# A nanobody against an actinomycete histidine phosphatase family protein

The starting design was a 123-residue nanobody modelled against a histidine phosphatase family protein from Actinomycetota.

Target: MIYLIRHASAGDRYRWDGDDVDRPLDDRGQQQAADLAEALGGQPITQVLSSRAVRCQETVGQLANQLGLTIGVEPDLFEGAHQSATALVKNLAVDQNHQVVLCSHGDVIPEVLRDLIMGGLKISGGRGCAKASLWALSPTKGQLIAGHYYATAAEFQV

Starting nanobody: QVQLVESGGGLVQAGGSLRLSCAASGRTISDYTMAWFRQAPGKEREFVAAVMVRGITYYADSVKGRFTISRDNAKNTVFLQMNSLKPEDTAVYYCAAKERRGVVFGPSDFDYWGQGTQVTVSS

Predicted structure:
Amino acid sequence: MIYLIRHASAGDRYRWDGDDVDRPLDDRGQQQAADLAEALGGQPITQVLSSRAVRCQETVGQLANQLGLTIGVEPDLFEGAHQSATALVKNLAVDQNHQVVLCSHGDVIPEVLRDLIMGGLKISGGRGCAKASLWALSPTKGQLIAGHYYATAAEFQV
Amino acid sequence: QVQLVESGGGLVQAGGSLRLSCAASGRTISDYTMAWFRQAPGKEREFVAAVMVRGITYYADSVKGRFTISRDNAKNTVFLQMNSLKPEDTAVYYCAAKERRGVVFGPSDFDYWGQGTQVTVSS
Repeated sequence: MIYLIRHASAGDRYRWDGDDVDRPLDDRGQQQAADLAEALGGQPITQVLSSRAVRCQETVGQLANQLGLTIGVEPDLFEGAHQSATALVKNLAVDQNHQVVLCSHGDVIPEVLRDLIMGGLKISGGRGCAKASLWALSPTKGQLIAGHYYATAAEFQV
Repeated sequence: QVQLVESGGGLVQAGGSLRLSCAASGRTISDYTMAWFRQAPGKEREFVAAVMVRGITYYADSVKGRFTISRDNAKNTVFLQMNSLKPEDTAVYYCAAKERRGVVFGPSDFDYWGQGTQVTVSS
């Protein structure tokens, strides 16, 4: 199982006084991160990977801490890296012993999903990329054949 | 340019409590992620707890429910309340600070370090 998450609410980019990579979650985003930790904390997740953007790290930070896992920062999950992100997701799908959380951006995740759908992924739950949403991608024999969209952590069901 | 000085270490019996303090100078800690690390003899330095700029806290699994990190920005001080101490908590405890915002707490992620304070928990 691969969980592909868009970072939670992070306020207005144009009102942030600093480098965009350092822009943190806002209060709504912190609650969304807590909700994700509650929703996914019972899953046998073995790895948490994130974009270097602080907002991505914070989105999965509480989940990783709850699971006793260290966040791996992955360049392939950063803004503009969708081709590398698709390759990363496909490579992770080969290892049947891992359940992985990936946190990335609104310009990356839709393109990854497009690439996977073109490769045969069947989707359910709609086709979106809301902040703090997640795609649950189900590998079979190392191939990604099914994906389900959850617009919020509260919609996630085992 | 941030100087960190730990205090409050000592010898305590198992099940006891200690409160560590980290006094900062040179700059206000209000813009820093503050953390405690510890190093036991023959082991690598390990993360204990962090408090982010906005007050969110993170804990190592080994101390969750027993230790509480807090910050007092007015006194420029960080605290570690340690309850239900165990012999395996025996270590030198270090205060650390970083400017970079992020939920990664390896020793190489922190820019400023204190000299450490010894905590010894007797069985």

The structures and binding outcomes here were all computed, and none has experimental support. Numbering runs sequentially along each chain, without an antibody scheme.

The nanobody bound through its CDR2 and CDR3 loops in the model. In CDR2, R54 formed a salt bridge with target D27 and rested on D26, I56 met target Q30, and Y58 lay across target G61, Q62 and N65. The backbone of Y59 hydrogen-bonded to that N65, as did the framework residue K64. In CDR3, R101 leaned on target V54, while V103 made a backbone hydrogen bond to target Q57 and touched E58, G61 and I71.

## CDR3 and the surface around target V54

The first variant combined R to Y at position 54, R to H at position 101 and V to W at position 103. Against the starting design, it likely lost on binding. No reliable pose emerged. The edits removed the charge facing target D27, changed the residue on target V54 and put a bulky indole near target Q57, so no single cause could be assigned.

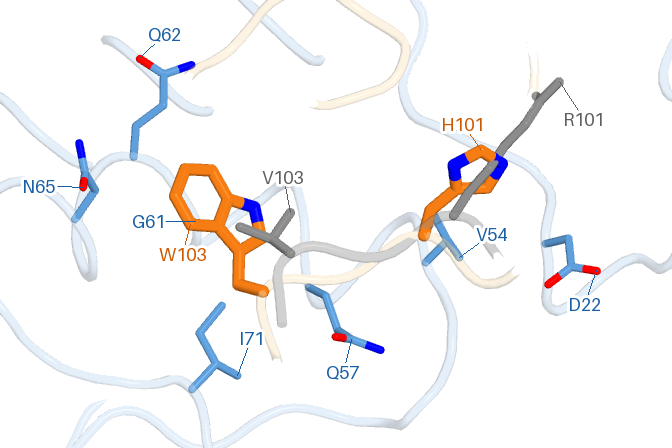
V to W at position 103 and R to H at position 101 near target V54, Q57 and I71, with old side chains gray, new ones orange and target residues blue. Only one of the repeated predictions is pictured each time, with dashes for its possible hydrogen bonds; the discussion ignores those that don't recur across predictions.

R to G at position 101 pushed predicted binding upward. The arginine had rested on target V54, whereas glycine only grazed V54 and E58. Binder V103 left target I71, but binder G102 gained a backbone hydrogen bond to target E58, V104 reached target Q57, and R54 reached target Q30. Shedding a long side chain may have let the loop settle more comfortably. This became the best design so far.

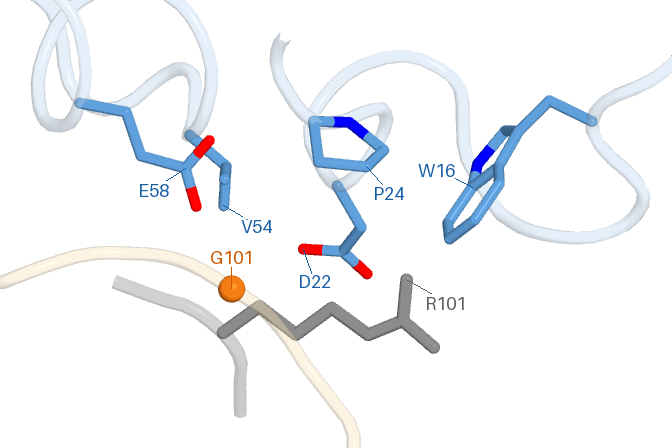
R to G at position 101, with target D22, P24, V54 and E58.

## CDR2 and its neighbours across the interface

With Y to L at position 59, the binder was predicted to perform like the best design so far, and the edit was not kept. The tyrosine had only brushed target N65 in this model, and leucine hydrogen-bonded to it through the backbone, which needs no particular side chain. Meanwhile, binder R54 lost its contact with target Q30, and G102 its bond to target E58.

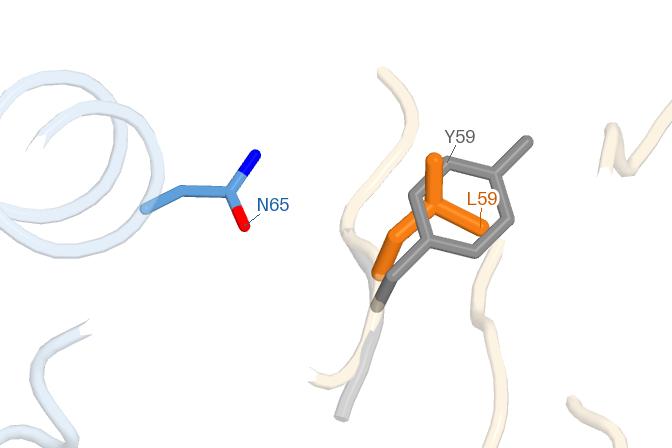
Y to L at position 59, beside target N65.

For Y to F at position 58, computed binding seemed weaker than for the best design so far. The tyrosine had lain on target G61 and N65, and the variant had no dependable pose. Only a hydroxyl was removed, and no hydrogen bond had been identified for it, so the contacts left this loss unexplained.

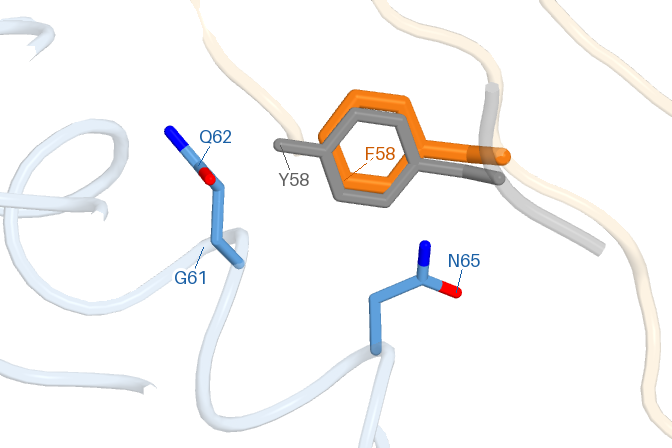
Y to F at position 58, with target G61, Q62 and N65.

The verdict on R to N at position 54 was a roughly equivalent binder, by prediction. The salt bridge to target D27 disappeared, asparagine merely skimmed target Q30, and binder G102 lost its bond to target E58. The ion pair apparently contributed little, as often happens where water competes for charges. The best design so far stood.

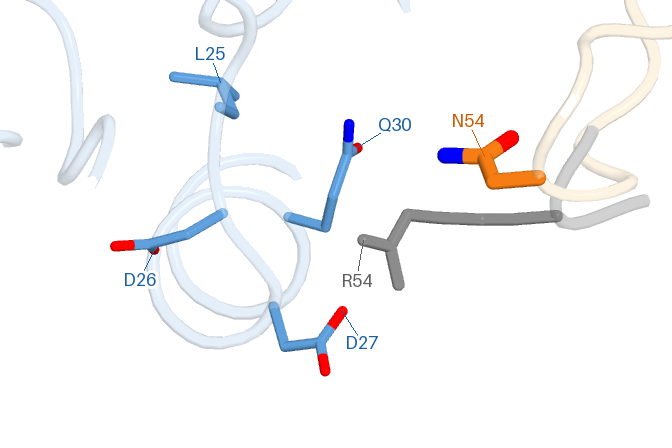
R to N at position 54, near target D26, D27 and Q30.

Another variant joined Y to P at position 58, Y to F at position 59 and V to S at position 103. It likely lost heavily on binding to the best design so far, and its placement was uncertain. Proline removed the ring covering target G61 and N65 and constrained the backbone, while serine offered less nonpolar surface to target Q57 and E58. Any of the edits could have contributed.

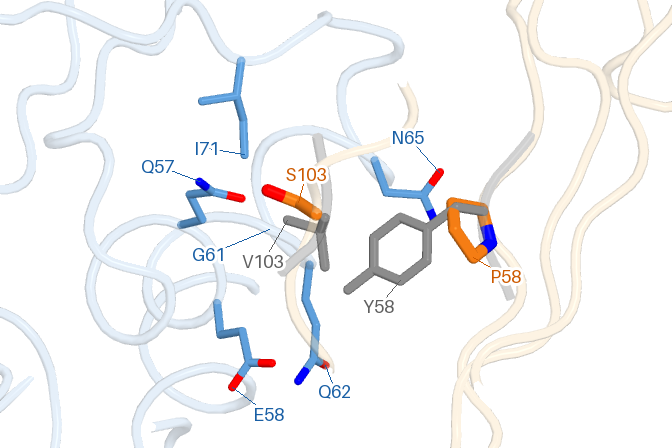
V to S at position 103 and Y to P at position 58, laid onto the earlier pose, with target Q57, E58, G61 and N65.

## CDR3 beside target Q57, I71 and V73

Together, Y to L at position 32, R to N at position 54 and V to L at position 104 moved predicted binding upward. Position 32, in CDR1, had no lasting target contact before or after, and N54 again gave up the salt bridge. V104 had touched target Q57 and I71. Leucine kept both and extended to V73, although the backbone bonds from position 104 to Q57 and from G102 to target E58 were lost. Fuller coverage of this nonpolar patch was a plausible cause, but that edit was never tested alone. All three were carried forward.

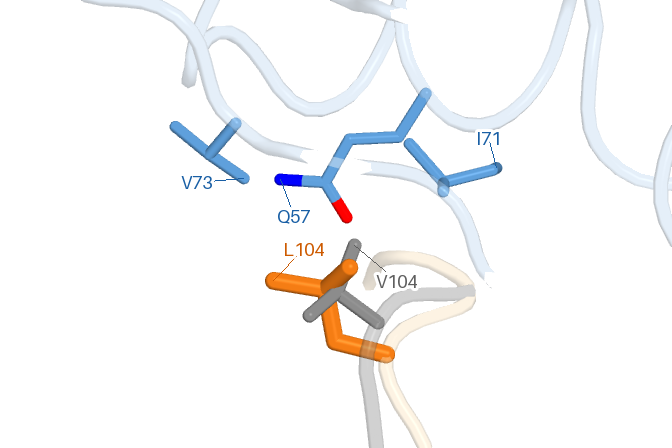
V to L at position 104, with target Q57, I71 and V73.

With L to Y at position 104, the binder was predicted to fall far short of the best design so far. Leucine's fit against target Q57, I71 and V73 gave way to an unresolved pose. A long, rigid ring with a polar tip probably suited this patch less than a compact aliphatic group.

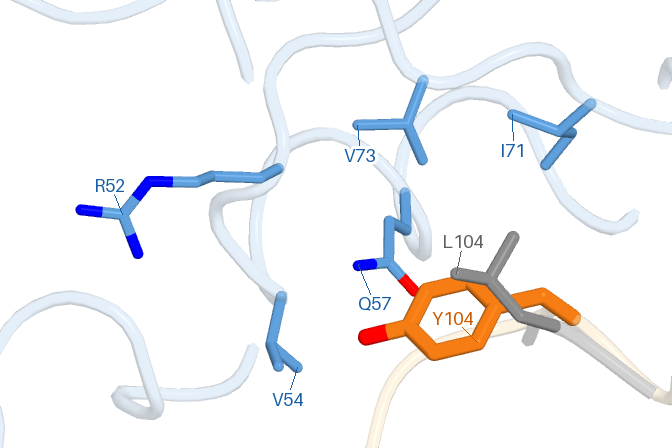
L to Y at position 104, laid onto the earlier pose, with target Q57, I71 and V73.

For I to V at position 56, Y to F at position 59 and G to A at position 102 combined, modelled binding seemed far weaker than for the best design so far. No trustworthy pose remained. Previously, I56 had met target Q30, the Y59 backbone had bonded to target N65, and G102 had skimmed target V54, Q57 and E58. This variant alone could not separate the effects.

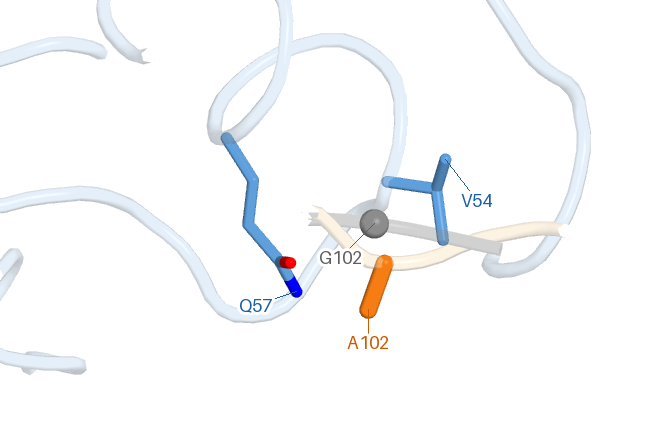
G to A at position 102, laid onto the earlier pose, near target V54 and Q57.

L to Q at position 104 was judged a severely impaired binder in the prediction, and it found no settled position. Glutamine is close to leucine in size but would bring a polar amide against target I71 and V73. Together with the tyrosine result, this suggested a need for a modest, nonpolar side chain.

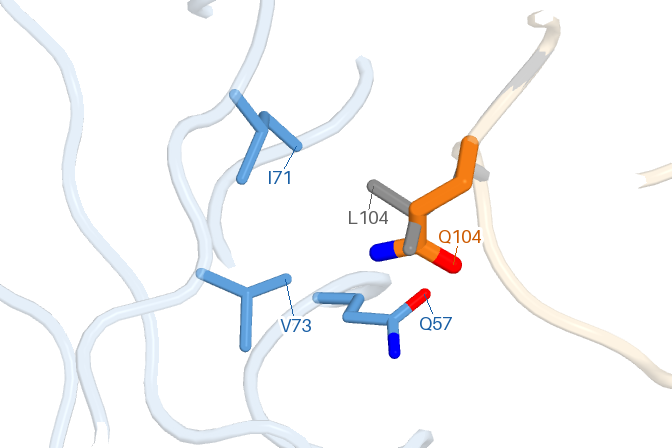
L to Q at position 104, laid onto the earlier pose, with target Q57, I71 and V73.

Against the best design so far, G to S at position 102 likely lost on binding by a wide margin. Glycine had only lightly touched target V54, Q57 and E58, yet with serine the complex could not be modelled reliably. There may have been no room for a side chain, or the loop may have needed backbone angles that favor glycine.

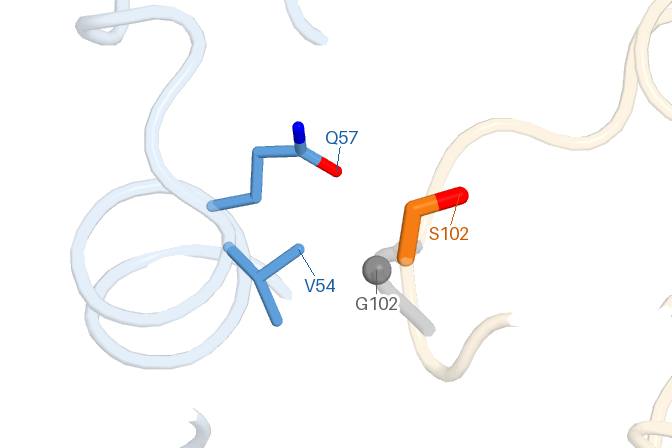
G to S at position 102, laid onto the earlier pose, near target V54 and Q57.

G to A at position 102, now alone, drove predicted binding sharply downward, again without a credible pose. A single methyl group sufficed, which pointed to space or backbone shape rather than serine's polarity. This edit could also have accounted for the loss in the earlier combination containing it.

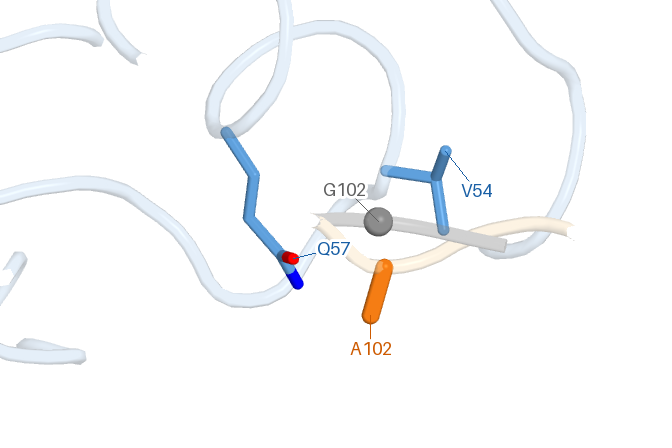
G to A at position 102 alone, laid onto the earlier pose, near target V54 and Q57.

## CDR2 along the helix bearing target N65

With Y to L at position 58, the binder was expected to perform far below the best design so far. Tyrosine had covered target G61, Q62 and N65, whereas the leucine variant could not be placed with confidence. A helical glycine leaves a shallow surface that a flat ring can cover, and branched leucine probably matched it poorly.

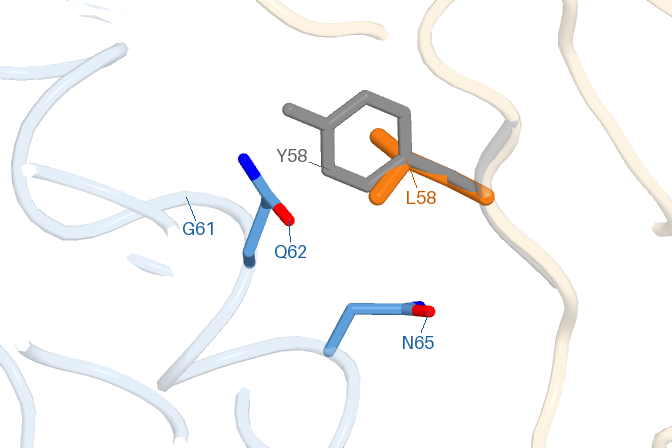
Y to L at position 58, laid onto the earlier pose, with target G61, Q62 and N65.

For Y to Q at position 58, predicted binding also seemed far below the best design so far, with no convincing pose. Glutamine could in principle hydrogen-bond to target Q62 or N65, but it lacks a broad ring face. Neither a polar nor an aliphatic substitute had replaced the aromatic.

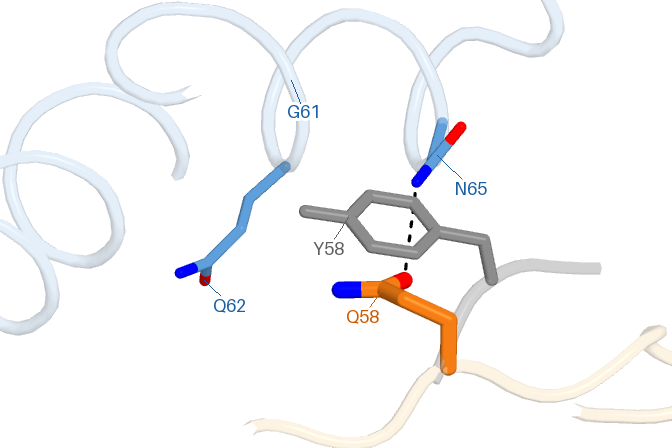
Y to Q at position 58, with target G61, Q62 and N65.

The predicted verdict on Y to W at position 59 was an improved binder. Tryptophan retained the backbone hydrogen bond to target N65 and also lay against that residue. In the binder's framework, D61 reached target G68, and K64 shifted its hydrogen bond from the backbone of target N65 to that of Q66. The larger ring appeared to extend this edge of the interface, and the variant became the best design so far.

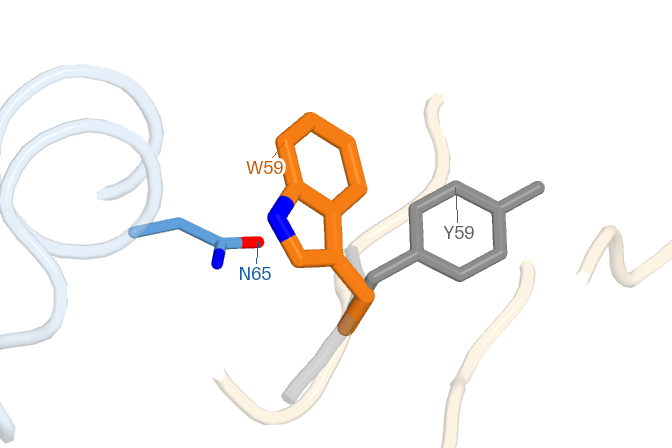
Y to W at position 59, beside target N65.

## The edges of the interface and its aromatic contact

W to Y at position 59, R to K at position 100 and G to R at position 101 together likely lost on binding to the best design so far. Tyrosine kept the backbone bond to target N65, but the gains that came with tryptophan vanished. R100 had formed a salt bridge with target D22, despite lying near the like-charged target R52, and lysine scarcely reached D22. R101 rested on target P24. Two edits reversed earlier gains, so the cost of lysine itself remained unknown.

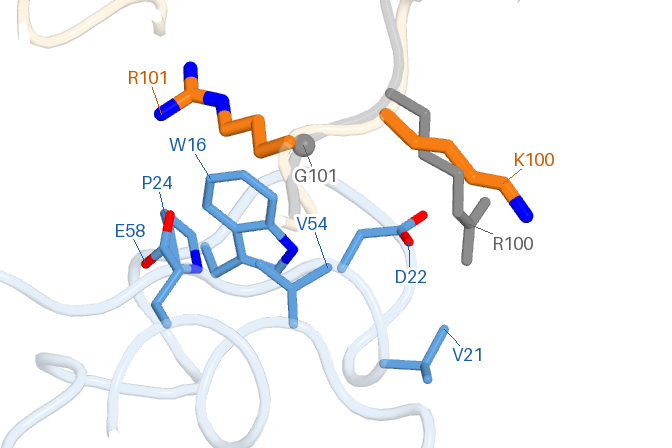
G to R at position 101 and R to K at position 100, with target D22, P24 and V54.

T to H at position 57 nudged nothing into the best design so far, since predicted binding went down. Threonine had just brushed target N65, and histidine made no lasting contact. Binder W59 no longer lay against N65, and D61 and K64 lost their hold on target G68 and Q66. The effect was probably indirect, perhaps because β-branched threonine helped shape this stretch of CDR2.

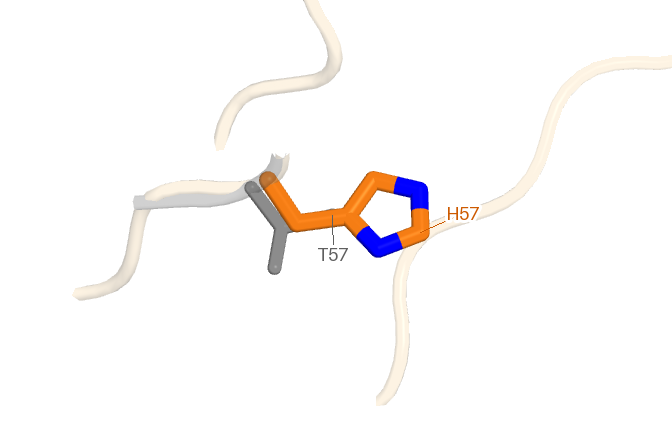
T to H at position 57, with no target residue close enough to be drawn.

With Y to F at position 58, now in the design carrying W59, the binder was predicted to perform about like the best design so far and was not adopted. Phenylalanine covered target G61, Q62 and N65 as tyrosine had. Binder G102 regained its bond to target E58, and V103 touched target E58 and G61. The hydroxyl seemed dispensable here, although the same edit had hurt earlier, so its tolerance apparently depended on the surrounding design.

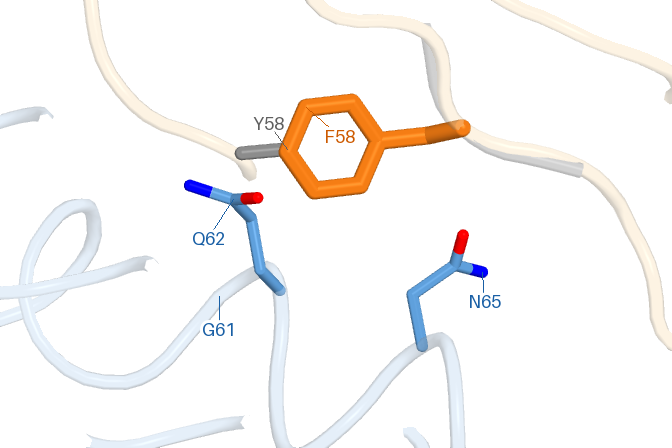
Y to F at position 58 in the W59 design, with target G61, Q62 and N65.

## What this target wants from a binder

The best design overall carried L32, N54, W59, G101 and L104. Its predicted binding was far better than that of the start, although the modelled interface was only moderately certain.

Final nanobody: QVQLVESGGGLVQAGGSLRLSCAASGRTISDLTMAWFRQAPGKEREFVAAVMVNGITYWADSVKGRFTISRDNAKNTVFLQMNSLKPEDTAVYYCAAKERGGVLFGPSDFDYWGQGTQVTVSS

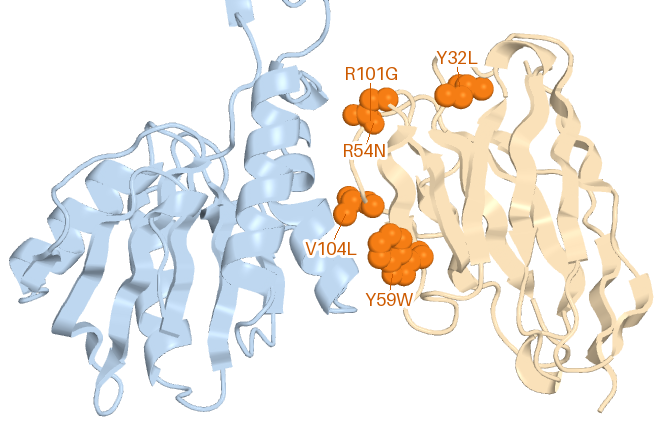
The final complex, with the target pale blue, the binder pale orange and side chains that differ from the start as orange spheres.

The predictions favored an aromatic ring at binder position 58 over target G61, Q62 and N65, with tyrosine the safer choice. Beside it they favored tryptophan at 59 and threonine at 57, with framework D61 and K64 reaching target G68 and Q66. Binder I56 ended against target Q62.

In CDR3, they favored glycine at 101 and especially at 102, and leucine at 104 against target Q57, I71 and V73. V103 bonded to target Q57 and R100 paired with target D22, though neither was varied alone. The salt bridge from position 54 appeared optional. The changes to avoid, according to the models, were a non-aromatic residue at 58, even a small side chain at 102, a polar or bulky one at 104, and histidine at 57.